# Designing a nanobody against an actinomycete cupin

The target is a cupin from Actinomycetes, possibly one domain of a larger protein.

Target sequence: MTDSDAHDDGVILDDLLREAAADAAGALWRLTGDDRQLDANVVRLRPDATVAEHVEPDLDVLVVGLSGEGALRCAGTLHDLRPGVLRLLPRGAARGVSAGPDGVVYLTVHRRRPGLAIRPRP

The site runs from a helix at L16 and E19, through an alanine-rich loop, to a strand spanning A27 to R30. It also includes R36, D39, R113 and much of the stretch from V43 to H54.

Starting nanobody, the first lead: QVQLVESGGRLVQTGGSLRLSCAASGDLSGIDDMGWFRQAPGKEREFVAAIDLRDGIKYYADSVAGRFTISRDNAKNTVALQMNSLKPEDTAIYYCAAIDLSRTRRGYDYWGQGTQVTVSS

Computed backbone of the complex, before any changes:
Amino acid sequence: MTDSDAHDDGVILDDLLREAAADAAGALWRLTGDDRQLDANVVRLRPDATVAEHVEPDLDVLVVGLSGEGALRCAGTLHDLRPGVLRLLPRGAARGVSAGPDGVVYLTVHRRRPGLAIRPRP
Amino acid sequence: QVQLVESGGRLVQTGGSLRLSCAASGDLSGIDDMGWFRQAPGKEREFVAAIDLRDGIKYYADSVAGRFTISRDNAKNTVALQMNSLKPEDTAIYYCAAIDLSRTRRGYDYWGQGTQVTVSS
Repeated sequence: MTDSDAHDDGVILDDLLREAAADAAGALWRLTGDDRQLDANVVRLRPDATVAEHVEPDLDVLVVGLSGEGALRCAGTLHDLRPGVLRLLPRGAARGVSAGPDGVVYLTVHRRRPGLAIRPRP
Repeated sequence: QVQLVESGGRLVQTGGSLRLSCAASGDLSGIDDMGWFRQAPGKEREFVAAIDLRDGIKYYADSVAGRFTISRDNAKNTVALQMNSLKPEDTAIYYCAAIDLSRTRRGYDYWGQGTQVTVSS
């Protein structure tokens, strides 16, 4: 049986959020699969938390707001991040995220990172 | 099975600096994130910082942003927390934690035993 060890490709968001531990931070879910062409993550920022400013030089990243509220900083400009926001973070732009008082949940999607060797699972 | 061992906690004065270290061992092939949490007496455990091991993105609680820096050394399977400008409210037991999201969606599965940080006024 190979279904549990290789290709858990989906999640129901409401179930994920209900089941997440109170102390969970950062990614709650990520797309897996050895042959995947995309990387995707569901990220939760707890109230009063931030993603440190960083640069992604090689990948455009699509960000989709899913729950809660926060702010997305991109190339020096501050944008709302909330359910229904879809925003492209172009490669090379500095970006960061800050959560509002109730936290924020968002999805990131980008092409699979080139050149990264991930050790095979046994 | 992943083992996490913290080190570096001690007594420091307000305004001081301290570096915590977390050594990870065992089967690390599935670990997605590593991070630091802390628990002060009579309080709930709270998030401090985390690093995504695949893309290097760093996450911080606002109470420590700008003062603490999480980093990793892939060659030693070590995650560190550099703590600067320490305040008495940073006094807590600091725990290293790790998660394998490919096997669970519920939160951090692996925890160290903790290291005490005490910041005197």

Both chains are numbered sequentially, without an antibody numbering scheme. All structures and effects here are model predictions, plausible but untested by experiment. Mutations are always in the binder, and each mutant is built on and compared with the current lead.

## D32N, R54L, S102G, R106V

The first mutant changes D to N at position 32, R to L at 54, S to G at 102 and R to V at 106, for a large predicted loss. The model cannot place it reliably. Neutral replacements cannot keep the salt bridges from D32 to target R30 and from R106 to target E19, which may explain the loss.

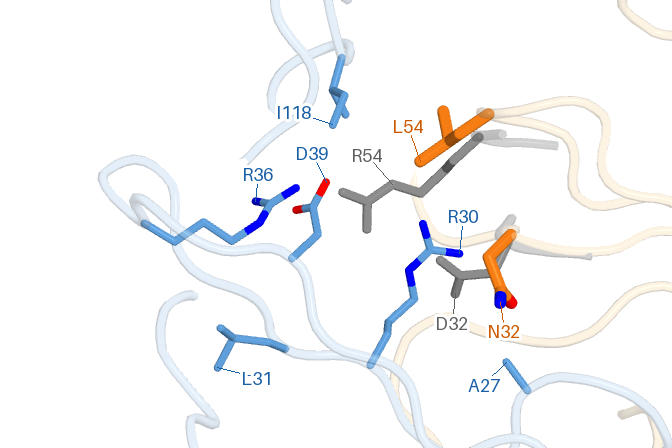
R54L and D32N overlaid on the lead's pose near target R30 and R36, with old side chains gray, new ones orange and target residues blue. Throughout, dashed lines are the polar contacts of just the one model drawn; a bond that most other predictions lack is treated as absent in the text.

## R54F, R105D

Changing R to F at position 54 and R to D at 105 is predicted to be very damaging. Binder R54 lies against target R30 despite their like charges, and R105 rests on target L16. Aspartate suits a leucine poorly, but without a dependable pose the cause is uncertain.

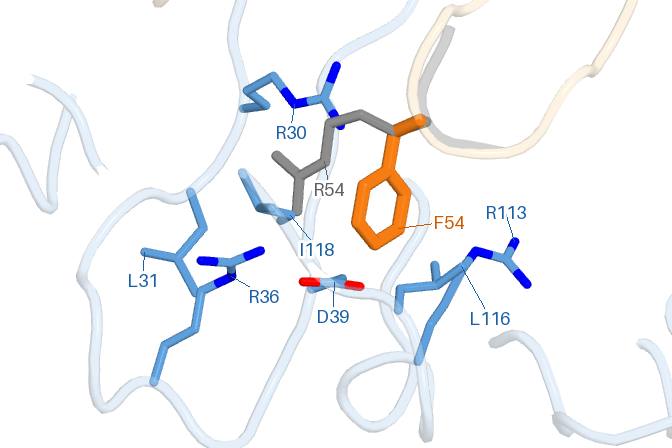
R54F overlaid on the lead's pose near target R30, R36 and D39.

## K58R, Y59F, R105S, Y108S

A large predicted loss follows K to R at position 58, Y to F at 59, R to S at 105 and Y to S at 108. No clear docking emerges. The first two are conservative, whereas the serines remove bulk that covered target L16 and A24, perhaps the greater cost.

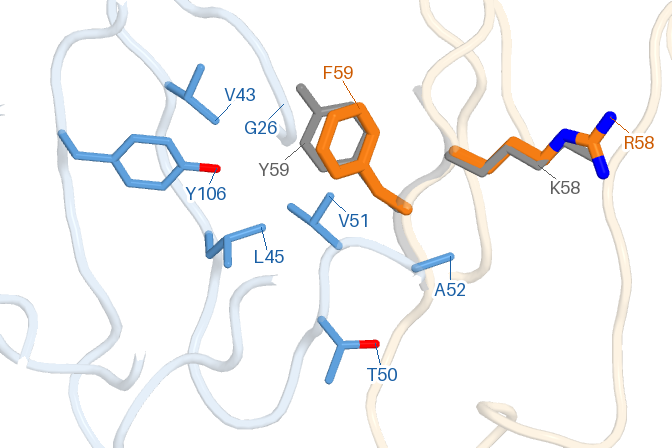
Y59F and K58R overlaid on the lead's pose near target V43, L45 and A52.

## D32T, G107E

D to T at position 32 with G to E at 107 is predicted to be severely damaging, leaving the pose uncertain. Threonine lacks the charge that pairs with target R30. G107 grazes target A21 and A24, where glutamate may not fit.

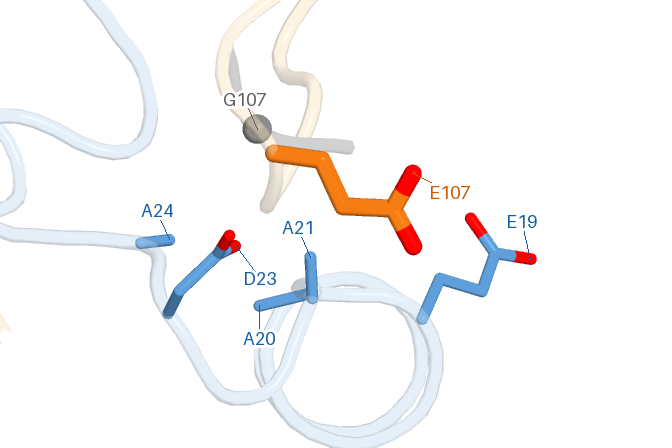
G107E overlaid on the lead's pose near target A21, D23 and A24.

## S102V, R103V, R105K, R106K

This mutant takes S to V at position 102, R to V at 103, and R to K at both 105 and 106, giving a predicted loss. The valines, like their predecessors, make no lasting contact. K105 leaves target L16, while K106 loses the salt bridge to target E19 and the backbone hydrogen bond to target A21. Charge alone seems insufficient here; arginine's longer reach and flat tip may matter.

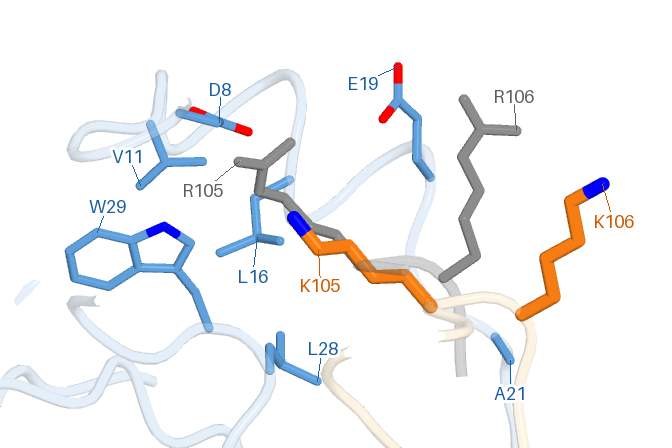
R106K and R105K near target L16, E19 and A21.

## D32S, Y108R

With D to S at position 32 and Y to R at 108, the predicted loss is large and the placement unreliable. Serine forfeits the salt bridge to target R30, and a flexible cation replaces the ring against target A24. Either could be responsible.

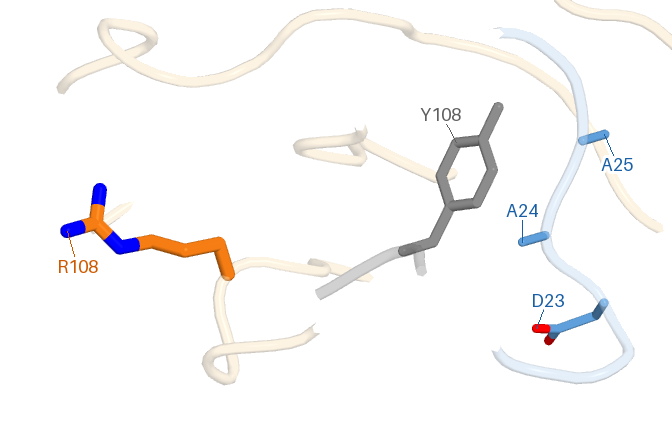
Y108R overlaid on the lead's pose near target D23, A24 and A25.

## D33P, Y59E

Mutating D to P at position 33 and Y to E at 59 is predicted to be highly damaging, with no settled pose. Y59 covers target G26, V43, L45 and V51, a nonpolar patch where a carboxylate would be costly to bury. Proline may also distort CDR1.

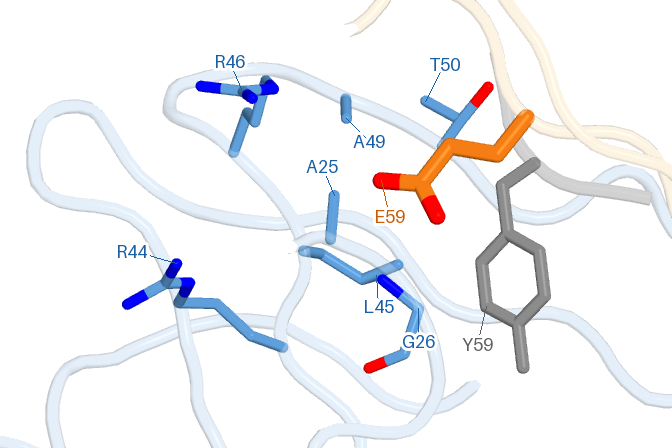
Y59E near target G26 and L45.

## D32N, I99L, D100E, R103V

D to N at position 32, I to L at 99, D to E at 100 and R to V at 103 bring a heavy predicted loss and no credible docking. Only D32 had a steady target contact, so its bridge to target R30 is the main suspect, although CDR3 could also change shape.

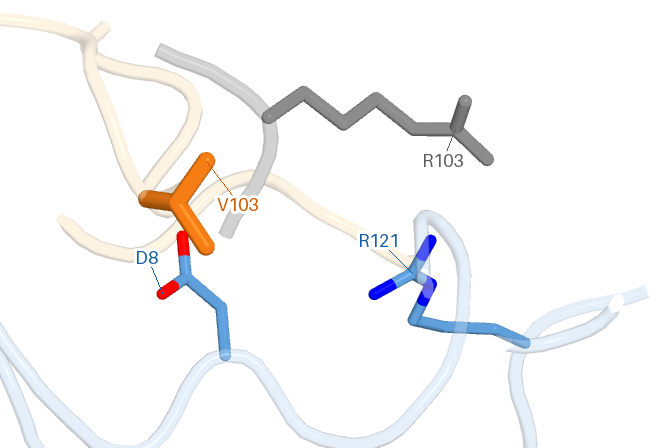
R103V overlaid on the lead's pose near target D8 and R121.

## D55N, I99L

D to N at position 55 with I to L at 99 yields a predicted gain. N55 still lies against target R113 but without the salt bridge, and L99 just reaches target A27. Elsewhere, binder R54 is no longer close to target R36, possibly easing repulsion, and D32 keeps its bridge to target R30 with less packing. These contacts only partly explain the gain. Both mutations enter the current lead.

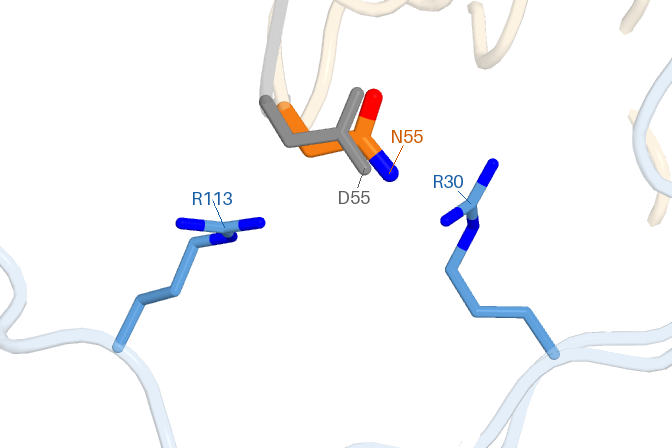
D55N near target R30 and R113.

## R54Y, R103L

The combination of R to Y at position 54 and R to L at 103 is predicted to be very damaging. Tyrosine removes a like charge beside target R30, and R103 had no stable contact. With the pose unresolved, the contacts offer no explanation.

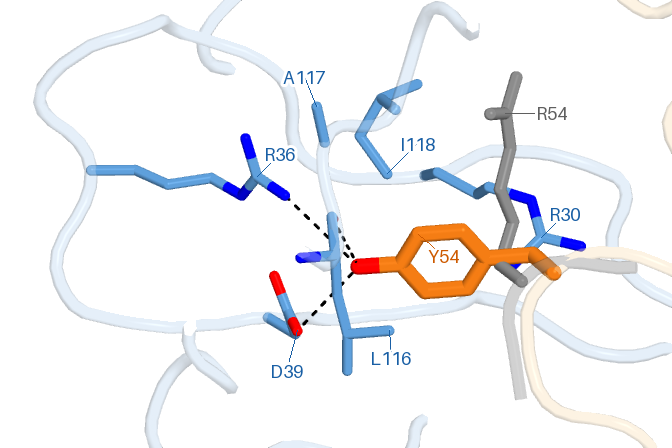
R54Y near target R30, R36 and D39.

## D32F, D52T, K58R, Y108H

A steep predicted loss accompanies D to F at position 32, D to T at 52, K to R at 58 and Y to H at 108. The mutant finds no convincing placement, plausibly because two carboxylates that bridge to target R30 disappear together.

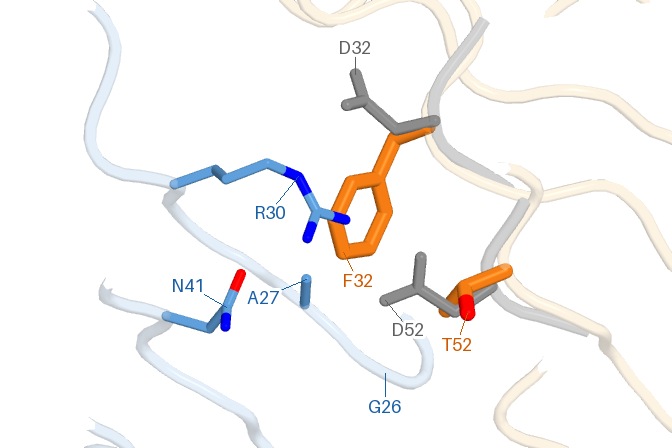
D32F and D52T overlaid on the lead's pose near target R30.

## D52G, R54G, L101Q, R105S

Exchanging D to G at position 52, R to G at 54, L to Q at 101 and R to S at 105 is predicted to be severely damaging, and docking becomes uncertain. Glycine cannot bridge to target R30, and two glycines may loosen CDR2. Polar glutamine is also an unlikely substitute for leucine against target A27, L28 and W29.

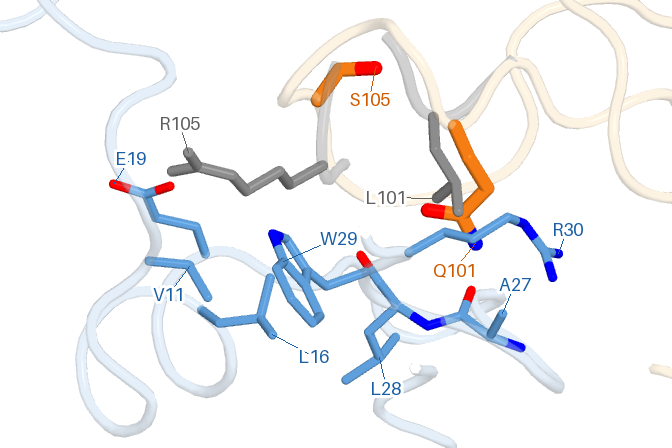
L101Q and R105S overlaid on the lead's pose near target L16, L28 and W29.

## D33A, R54Y, T104P, D109N

Together, D to A at position 33, R to Y at 54, T to P at 104 and D to N at 109 are predicted to be advantageous. All four pass into the current lead.

Y54 lies against target R30, D39 and R113 and hydrogen bonds to target R36 and D39. A neutral ring with a hydroxyl plausibly suits this arginine-rich pocket better than another cation. A33 gives up a bridge that D33 made to target R30 in the previous lead, and positions 104 and 109 stay off the target. Binder R106 gains packing on target L16 and a hydrogen bond to the target L28 backbone. Since Y54 also appeared in a large predicted loss, its benefit, if any, seems to depend on the accompanying mutations.

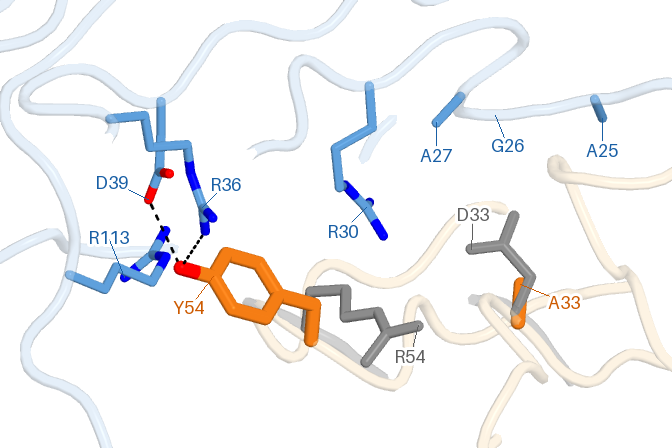
R54Y and D33A near target R30, R36, D39 and R113.

## D32Y, D52T, L101I, R106N

D to Y at position 32, D to T at 52, L to I at 101 and R to N at 106 produce a large predicted loss, without a trustworthy pose. Both remaining bridges to target R30 go, and asparagine is probably too short to reach target L16 and L28. Isoleucine's branching may also disturb packing on the target strand.

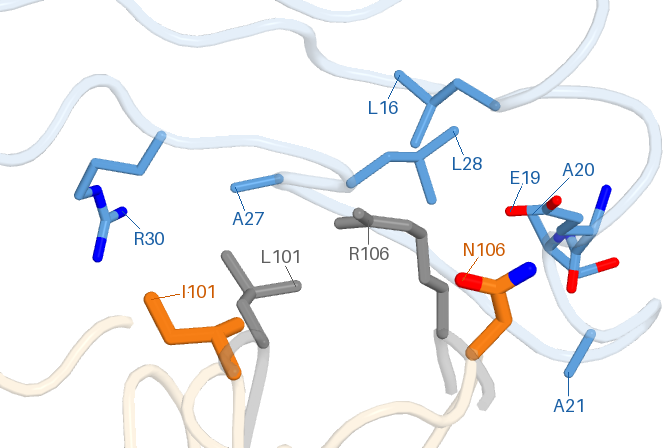
R106N and L101I overlaid on the lead's pose near target L16, A21 and L28.

## A33D, Y54R, N55D, R103S

Reverting A to D at position 33, Y to R at 54 and N to D at 55, plus R to S at 103, is predicted to be strongly damaging. R54 again faces the like charges of target R30 and R36 and loses tyrosine's hydrogen bonds. Neither restored aspartate forms a salt bridge, S103 stays clear of the target, and binder D62 slips off target A49. This supports a role for Y54 without isolating it.

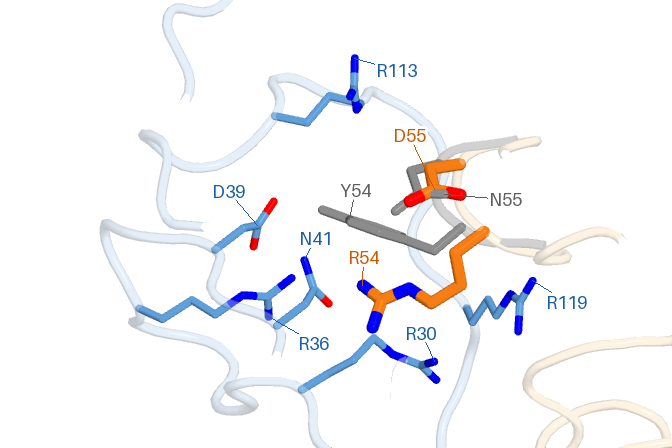
Y54R and N55D near target R30, R36, D39 and R113.

## D32E, Y108F

D to E at position 32 with Y to F at 108 results in a predicted loss. E32 keeps the bridge to target R30, and F108 only skims the target loop, much as tyrosine did. The contacts do not account for the difference.

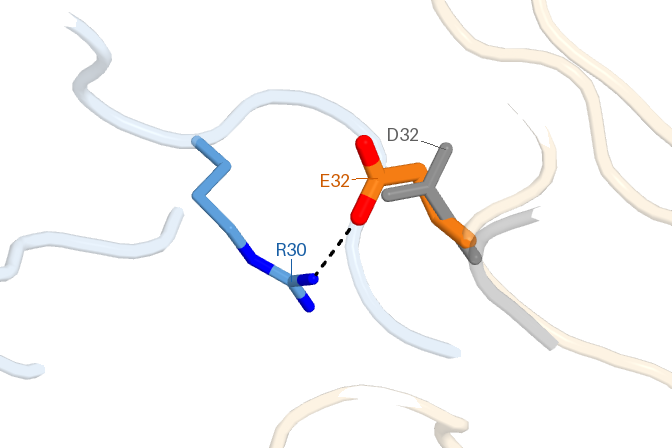
D32E beside target R30.

## The final design

The best design carries A33, Y54, N55, L99, P104 and N109. It shows a large predicted gain over the start and a confidently modelled interface.

Final sequence: QVQLVESGGRLVQTGGSLRLSCAASGDLSGIDAMGWFRQAPGKEREFVAAIDLYNGIKYYADSVAGRFTISRDNAKNTVALQMNSLKPEDTAIYYCAALDLSRPRRGYNYWGQGTQVTVSS

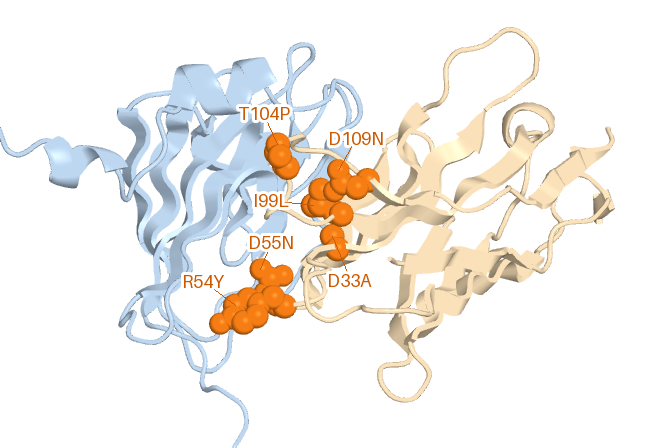
The final complex, target pale blue and binder pale orange, with side chains that differ from the start as orange spheres.

## What the predictions favor

At target R30, the predictions favor aspartates at binder positions 32 and 52, with tyrosine at 54 reaching target R36 and D39. They favor an aromatic at 59 over target V43, L45 and V51, leucine at 101 against target A27 to W29, and arginine at 106 between target L16, A21 and L28.

Backbone hydrogen bonds from binder K58, Y60 and D62 hold target A52, T50 and D48. Framework F37 and R45 meet target D23, and F47 meets target A25, though these three are never varied.

The predictions argue against removing charge at 32 or 52, shortening 106, burying an acid at 59 or restoring arginine at 54. Every mutant replacing binder R103 also fares worse, despite its lack of steady contact. Each mutant combines mutations, so these preferences remain inferences.